# A nanobody against a DUF2442 domain-containing protein

The binder covers a surface made of the target's N-terminal end, another loop, a short strand and neighbouring helices. The target is a DUF2442 domain-containing protein from Cyanophyceae. The structures and binding effects described here, however plausible, are computed rather than measured.

Target sequence: MQYPKLVSVQVLEDYVLLVEFTNQDYRKYDMERLFDVAMFAPLRNVALFRSFRIEPRGHGLVWSEEIDVSEYELWTRGEVPRVEELARTQVGSL

Starting nanobody: QVQLVESGGGLVQVGGSLRLSCVVSGSVFSRAKVGWYRQAPGKRREMVADIDDDGDTDYAGSVKGRFTISRDNAKKTSYLQMNNVKPEDTGVYYCRLSGISTYWGQGTQVTVSS

Modelled complex:
């Protein structure tokens, strides 16, 4: 099974990401679940958290050389967003 | 600490076979996807094959039917069996471990000669 890659990522609220994949599906992922892991603890700083970048070719999100989350984690452990959550982001885009 | 060590690369004749291994140290292997990538000189690194933690596989079209990826969770090892190799298979082969975060090995050189 080929896993889709990241296309876009935005913050829904607090530390919750809305992730768009190449297969046109979405996942939401709450990064706060990782903050008890030492390598992710710096992301409690909201400015740092919001500074993520998508790795070229969509293989993950990167905050620094030491802080990243793979597309595999975002896809397999993310939740399918509700329709109203998707509509909210499209309103922001319009 | 997570470390990935590739081995098994070398010189192989066109049409020949080679088996690469990726040994992973650390506890993350059993819950991670393992991928093999390659990079030829002057080209970008490309996916060759991957295998998820349920054992499901995927292959690049250029190697499908010739290469087989497998994993042994007890040995924390992934294998890439390369059969019927072609000159375009030449490159540095990298193991990628995709758990919560991504880890890369240092790579092993494969050179296909005619």
């Amino acid at each position: 099974m080929q896993y889709p890659k990241l296309v876009s990522v935005q913050v829904l609220e607090d530390y919750v990401l809305l992730v768009e994949f190449t297969n046109q599906d979405y996942r939401k992922y709450d990064m706060e679940r990782l903050f008890d892991v030492a390598m992710f603890a710096p992301l409690r700083n909201v400015a740092l958290f919001r500074s993520f970048r998508i790795e070229p070719r969509g293989h993950g999100l990167v905050w620094s050389e030491e802080i990243d989350v793979s597309e595999y984690e975002l896809w397999t452990r993310g939740e399918v967003p509700r329709v109203e959550e998707l509509a909210r982001t499209q309103v922001g885009s319009l | 600490q997570v470390q990935l060590v590739e081995s098994g690369g070398g010189l192989v004749q066109v049409g020949g076979s080679l088996r690469l291994s990726c040994v992973v140290s650390g506890s993350v292997f059993s819950r991670a996807k393992v991928g093999w990538y390659r990079q030829a000189p002057g080209k970008r690194r490309e996916m060759v094959a991957d295998i998820d933690d349920d054992g499901d596989t995927d292959y690049a079209g250029s190697v499908k039917g010739r290469f087989t990826i497998s994993r042994d969770n007890a040995k924390k090892t992934s294998y890439l069996q390369m059969n019927n190799v072609k000159p375009e298979d030449t490159g540095v082969y990298y193991c990628r471990l995709s758990g919560i975060s991504t880890y890369w090995g240092q790579g092993t050189q494969v050179t296909v000669s005619s």

Numbering runs sequentially along each chain, without an antibody numbering scheme. Every change is to the binder, and each step is compared with the working design, the best so far.

## Step 1: R31T and D58G

Problem: Which way does predicted binding move with R31T in CDR1 and D58G in CDR2?

Solution: Upward, and both are carried forward. Thr31 still grazes target Tyr72 but no longer approaches Arg77, perhaps easing repulsion between positive charges. Gly58 gives up the aspartate's backbone hydrogen bond to target Gln2, while binder Ser101 gains a hydrogen bond to target Asp68. Neither change can be credited alone.

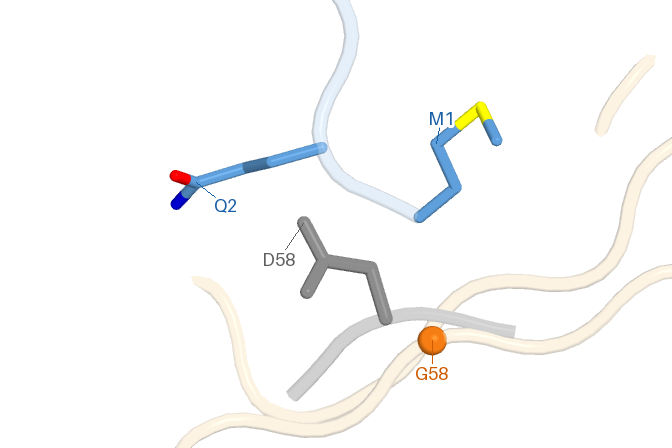
D58G beside target Met1 and Gln2, with the old side chain gray, the new one orange and target residues blue. Only one of the repeated predictions is pictured each time, with dashes for its possible hydrogen bonds; the text goes by what most predictions agree on, which may be fewer bonds.

## Step 2: D50I and S101H

Problem: Do D50I in CDR2 and S101H in CDR3 leave predicted binding unchanged?

Solution: No, it drops sharply. Previously, Asp50 skims the target's N-terminus and Ser101 hydrogen-bonds to target Asp68. The variant cannot be placed reliably, so its contacts offer no explanation.

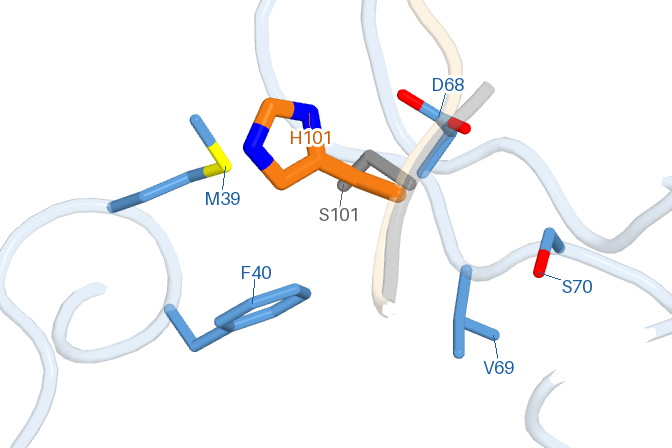
S101H with target Met39, Phe40, Asp68, Val69 and Ser70.

## Step 3: A32V and D50S

Problem: What is the predicted outcome of A32V in CDR1 with D50S?

Solution: A large reduction. Val32, like alanine, only brushes target Tyr72. Ser50 stays near target Met1 but loses light contact with Gln2 and Tyr3. Such small differences do not explain the drop.

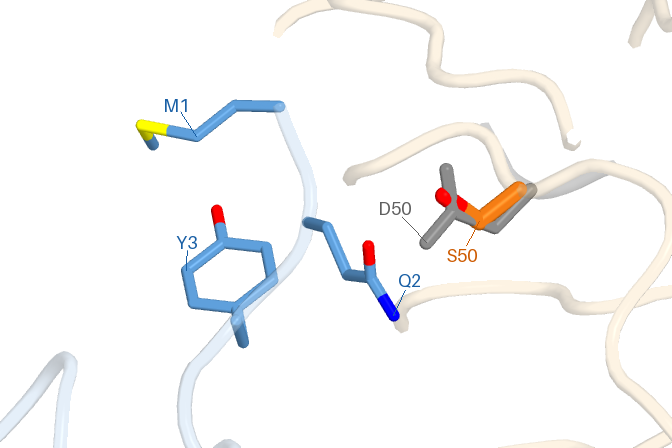
D50S with target Met1, Gln2 and Tyr3.

## Step 4: K33L

Problem: Does K33L in CDR1 favour binding or disfavour it?

Solution: It is predicted to favour it, and joins the working design. Leucine keeps lysine's packing against target Tyr3 and Tyr72 but forfeits the salt bridge to Glu71. A hydrophobic side chain probably suits these rings better than a charge that is costly to shield from water.

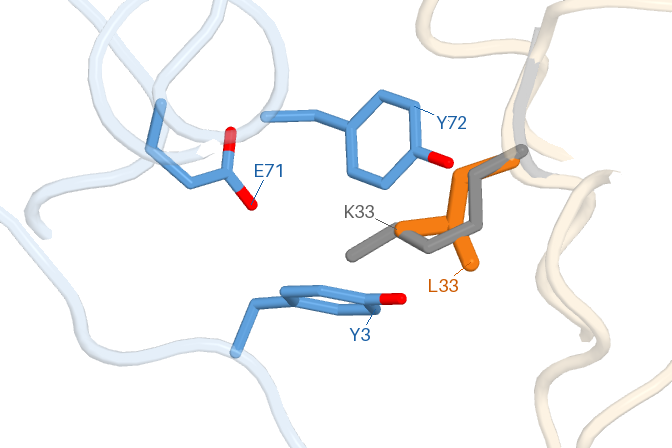
K33L with target Tyr3, Glu71 and Tyr72.

## Step 5: D52L and G99N

Problem: Were the binder to carry D52L in CDR2 and G99N in CDR3, how would it fare?

Solution: Far worse than the working design, by prediction. Leu52 still rests against target Tyr3 but loses aspartate's hydrogen bond to it and its packing with Tyr72. Asn99 retains the backbone bond to target Ser70. The missing polar contact may matter, though either change could be responsible.

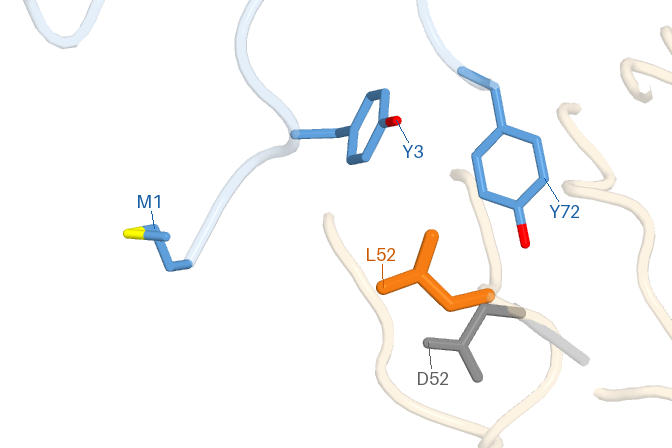
D52L with target Met1, Tyr3 and Tyr72.

## Step 6: G99Y

Problem: Determine whether predicted binding rises after G99Y.

Solution: No, it falls steeply. The backbone hydrogen bond to target Ser70 disappears, and the tyrosine only skims Ser70, Tyr72 and Glu73. Binder Asp53 also loses its bond to target Tyr72. The ring may be too bulky for this stretch of CDR3.

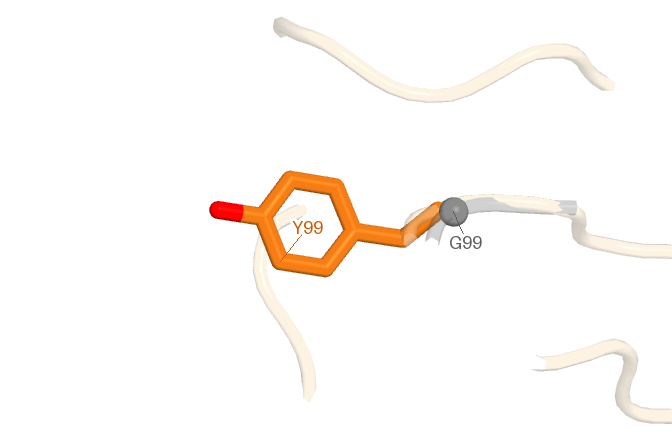
G99Y, with no target residue close enough to be drawn.

## Step 7: T57D and S98T

Problem: In which direction do T57D in CDR2 and S98T in CDR3 move predicted binding?

Solution: Downward. Position 57, previously without steady contact, now brushes target Met1, and position 98 goes from grazing Tyr72 to lying against it. However, binder Asp52 loses its packing with target Tyr3, and Asp53 its bond to Tyr72. Those losses may outweigh the gains.

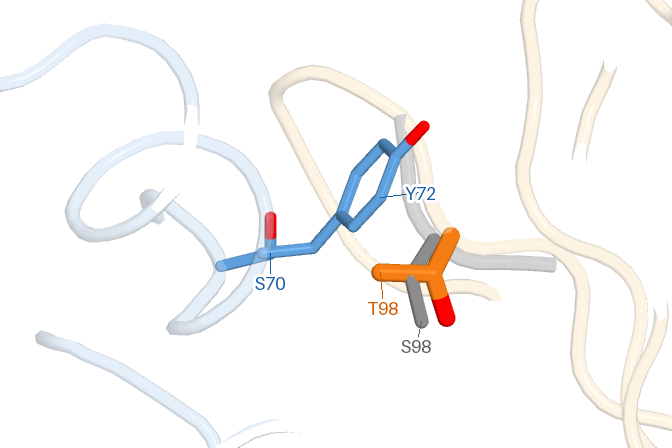
S98T with target Ser70 and Tyr72.

## Step 8: R96N and G99Y

Problem: Is predicted binding unchanged by R96N and G99Y, both in CDR3?

Solution: No, it goes far down. Arg96 lies against target His59, hydrogen-bonds to its backbone and forms a salt bridge with Glu71; the shorter, neutral asparagine makes no lasting contact. Tyr99 keeps the Ser70 bond this time. Since G99Y alone already does badly, the cost of R96N is unknown.

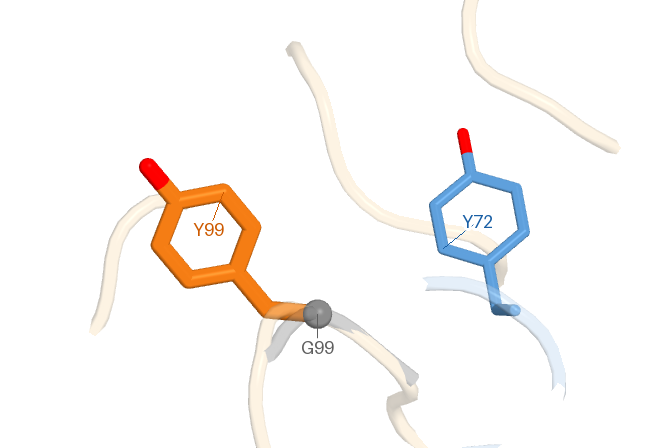
G99Y with target Tyr72.

## Step 9: T31L and D52G

Problem: What outcome is expected from T31L and D52G?

Solution: A large loss of predicted binding. Position 31 remains peripheral, now brushing target Arg77 as well as Tyr72. Gly52 loses both the hydrogen bond and the packing with target Tyr3. As in step 5, that bond is a plausible but unisolated cause.

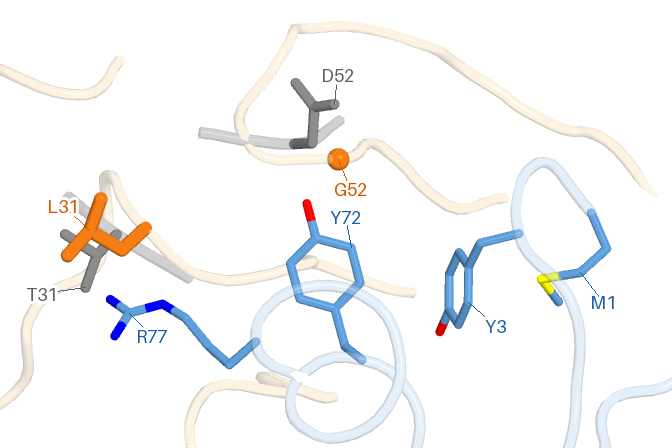
D52G and T31L with target Met1, Tyr3, Tyr72 and Arg77.

## Step 10: I100V and S101T

Problem: Do I100V and S101T in CDR3 favour or disfavour predicted binding?

Solution: Neither, it seems, so the working design stays. Valine preserves isoleucine's contacts with target Leu34, Phe40 and Glu73 and its backbone pairing with Ser70. Thr101 loses the backbone bond to target Asp68 but reaches Met39 and Phe40, possibly an even trade.

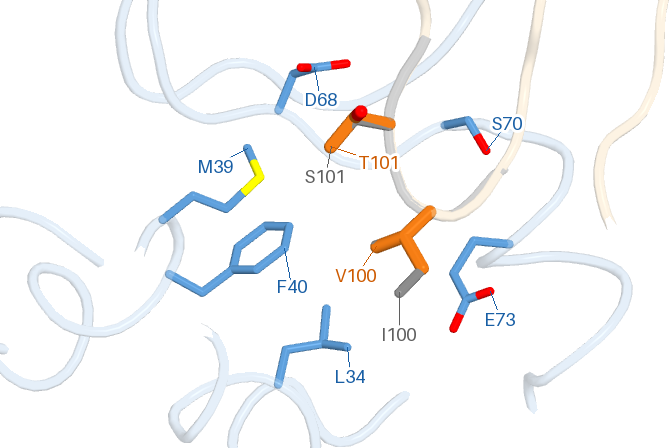
I100V and S101T with target Leu34, Met39, Phe40, Asp68, Ser70 and Glu73.

## Step 11: S98A and G99T

Problem: How would a binder carrying S98A and G99T compare with the working design?

Solution: It is predicted to bind better, and both changes are kept. Ala98 settles against target Tyr72, which serine only grazes, and Thr99 maintains the backbone bond to Ser70. Binder Thr31 and Tyr37 gain hydrogen bonds to target Tyr72 and His59 respectively, while Asp53 loses its bond to Tyr72. A methyl group may suit the ring, and threonine may stiffen the loop, but their contributions cannot be separated.

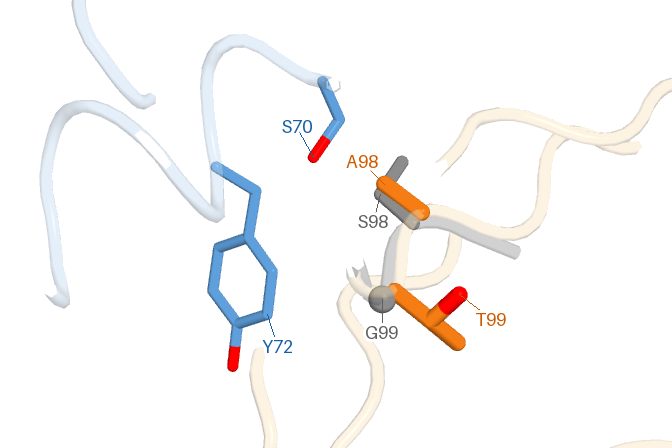
G99T and S98A with target Ser70 and Tyr72.

## Step 12: D50I and T99K

Problem: Determine whether D50I with T99K raises predicted binding.

Solution: No, it falls a long way. Ile50 presses more closely on target Met1 than aspartate does. Lys99 keeps the Ser70 bond but brings a positive charge near target Arg77, and the bonds from binder Thr31 and Tyr37 vanish. Repulsion may contribute, although D50I also appears in step 2's decline.

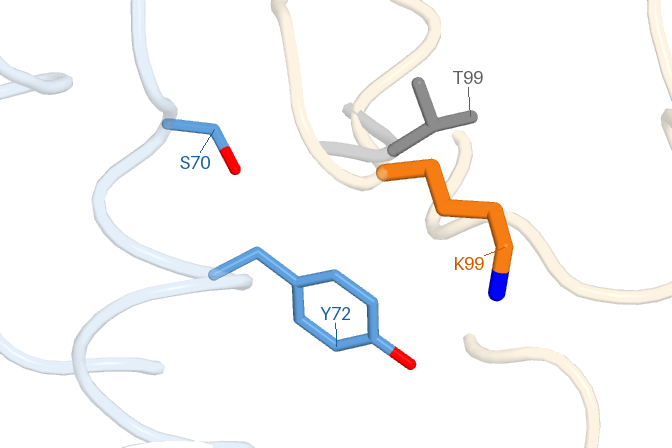
T99K with target Ser70 and Tyr72.

## Step 13: D53G and T57S

Problem: Where does predicted binding go with D53G and T57S in CDR2?

Solution: Nowhere; it stays about flat, and neither is adopted. Position 53 only skims target Tyr72 before and after. Position 57 now pairs with target Met1 through its backbone, which serine does as readily as threonine.

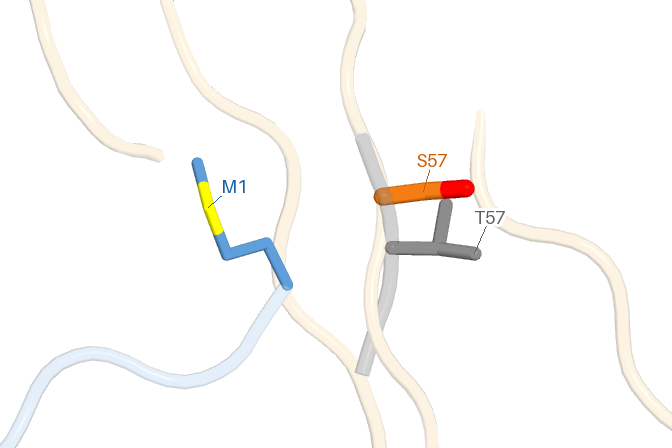
T57S with target Met1.

## Step 14: I100T

Problem: Does I100T leave predicted binding unchanged?

Solution: Yes, essentially, and Ile100 stays. Threonine keeps the packing with target Leu34, Phe40 and Glu73 and the backbone bonding to Ser70. Isoleucine, valine and threonine all branch at the beta carbon, so shape may matter more here than hydrophobicity.

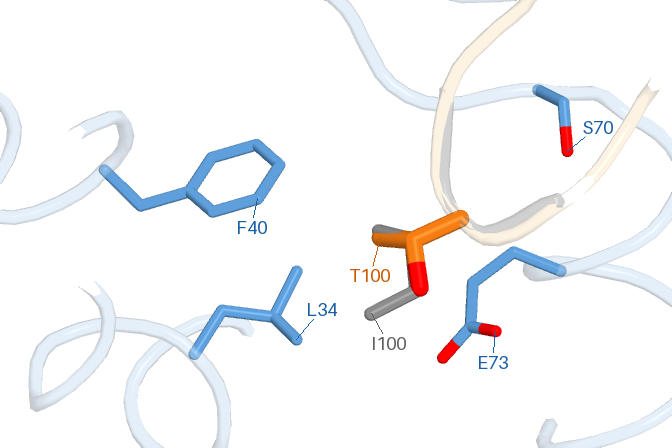
I100T with target Leu34, Phe40, Ser70 and Glu73.

## Step 15: G58D and T99A

Problem: What is the predicted outcome of G58D and T99A?

Solution: No meaningful shift, so neither is kept. Asp58 restores packing with target Met1 and Gln2 and the bond to Gln2's backbone. Ala99 holds the Ser70 bond as threonine does. Both changes may be neutral, or they may cancel.

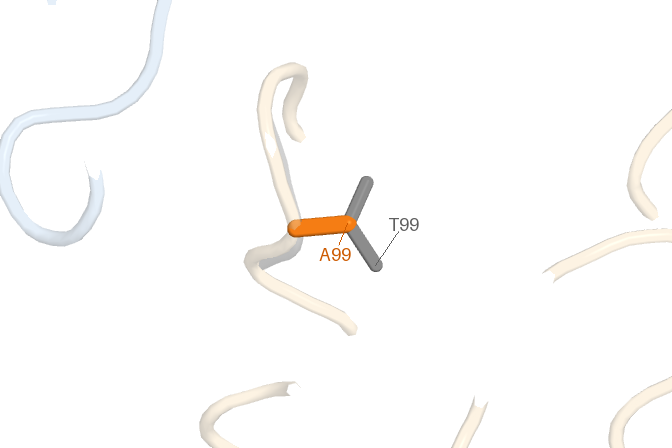
T99A, with no target residue near enough to be drawn.

## Step 16: D50G and D52N

Problem: Do D50G and D52N help or hinder predicted binding?

Solution: They hinder it. Gly50 gains backbone pairing with target Met1. Asn52 keeps the Tyr3 hydrogen bond but packs against Met1 instead of Tyr3, and binder Arg96 loses its bond to target His59. Removing these negative charges may matter, though the contacts do not single out a cause.

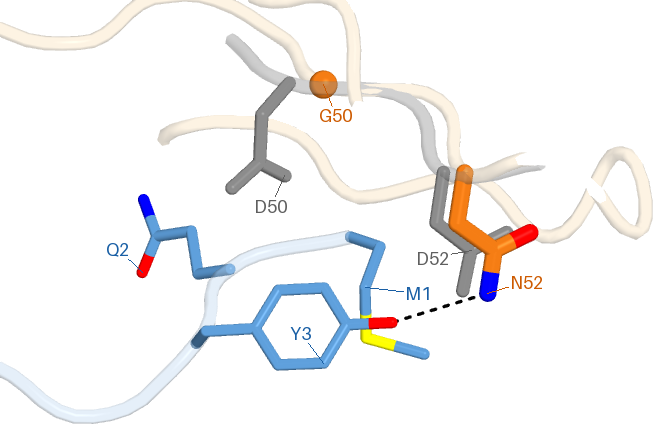
D52N and D50G with target Met1, Gln2 and Tyr3.

## The final design

The overall best comes from step 11 and carries R31T, K33L, D58G, S98A and G99T. It is predicted to bind far better than the starting nanobody, with a confidently modelled interface.

Final sequence: QVQLVESGGGLVQVGGSLRLSCVVSGSVFSTALVGWYRQAPGKRREMVADIDDDGDTGYAGSVKGRFTISRDNAKKTSYLQMNNVKPEDTGVYYCRLATISTYWGQGTQVTVSS

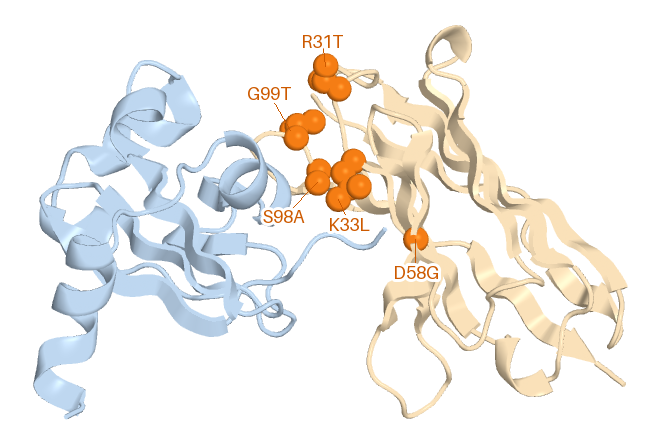
The final complex, with the target pale blue, the binder pale orange and side chains that differ from the start as orange spheres.

## What this target wants

The predictions favour nonpolar contact with target Tyr3 and Tyr72: leucine rather than lysine at binder position 33 and, less certainly, alanine at 98.

They also favour CDR3 backbone bonding from binder positions 99 to 102 to the target strand at Asp68 and Ser70. Position 99 appears to suit small residues such as threonine or alanine. Avoid tyrosine there, and treat lysine and asparagine with caution. Position 100 accepts isoleucine, valine or threonine against target Leu34 and Phe40, and 101 accepts serine or threonine.

Binder Arg96 links target His59 and Glu71, with framework Tyr37 also holding His59, and seems worth preserving. So do binder Asp50 and Asp52 near the target's N-terminus: every variant replacing either has lower predicted binding, though always alongside another change. Binder positions 53 and 58 appear more forgiving.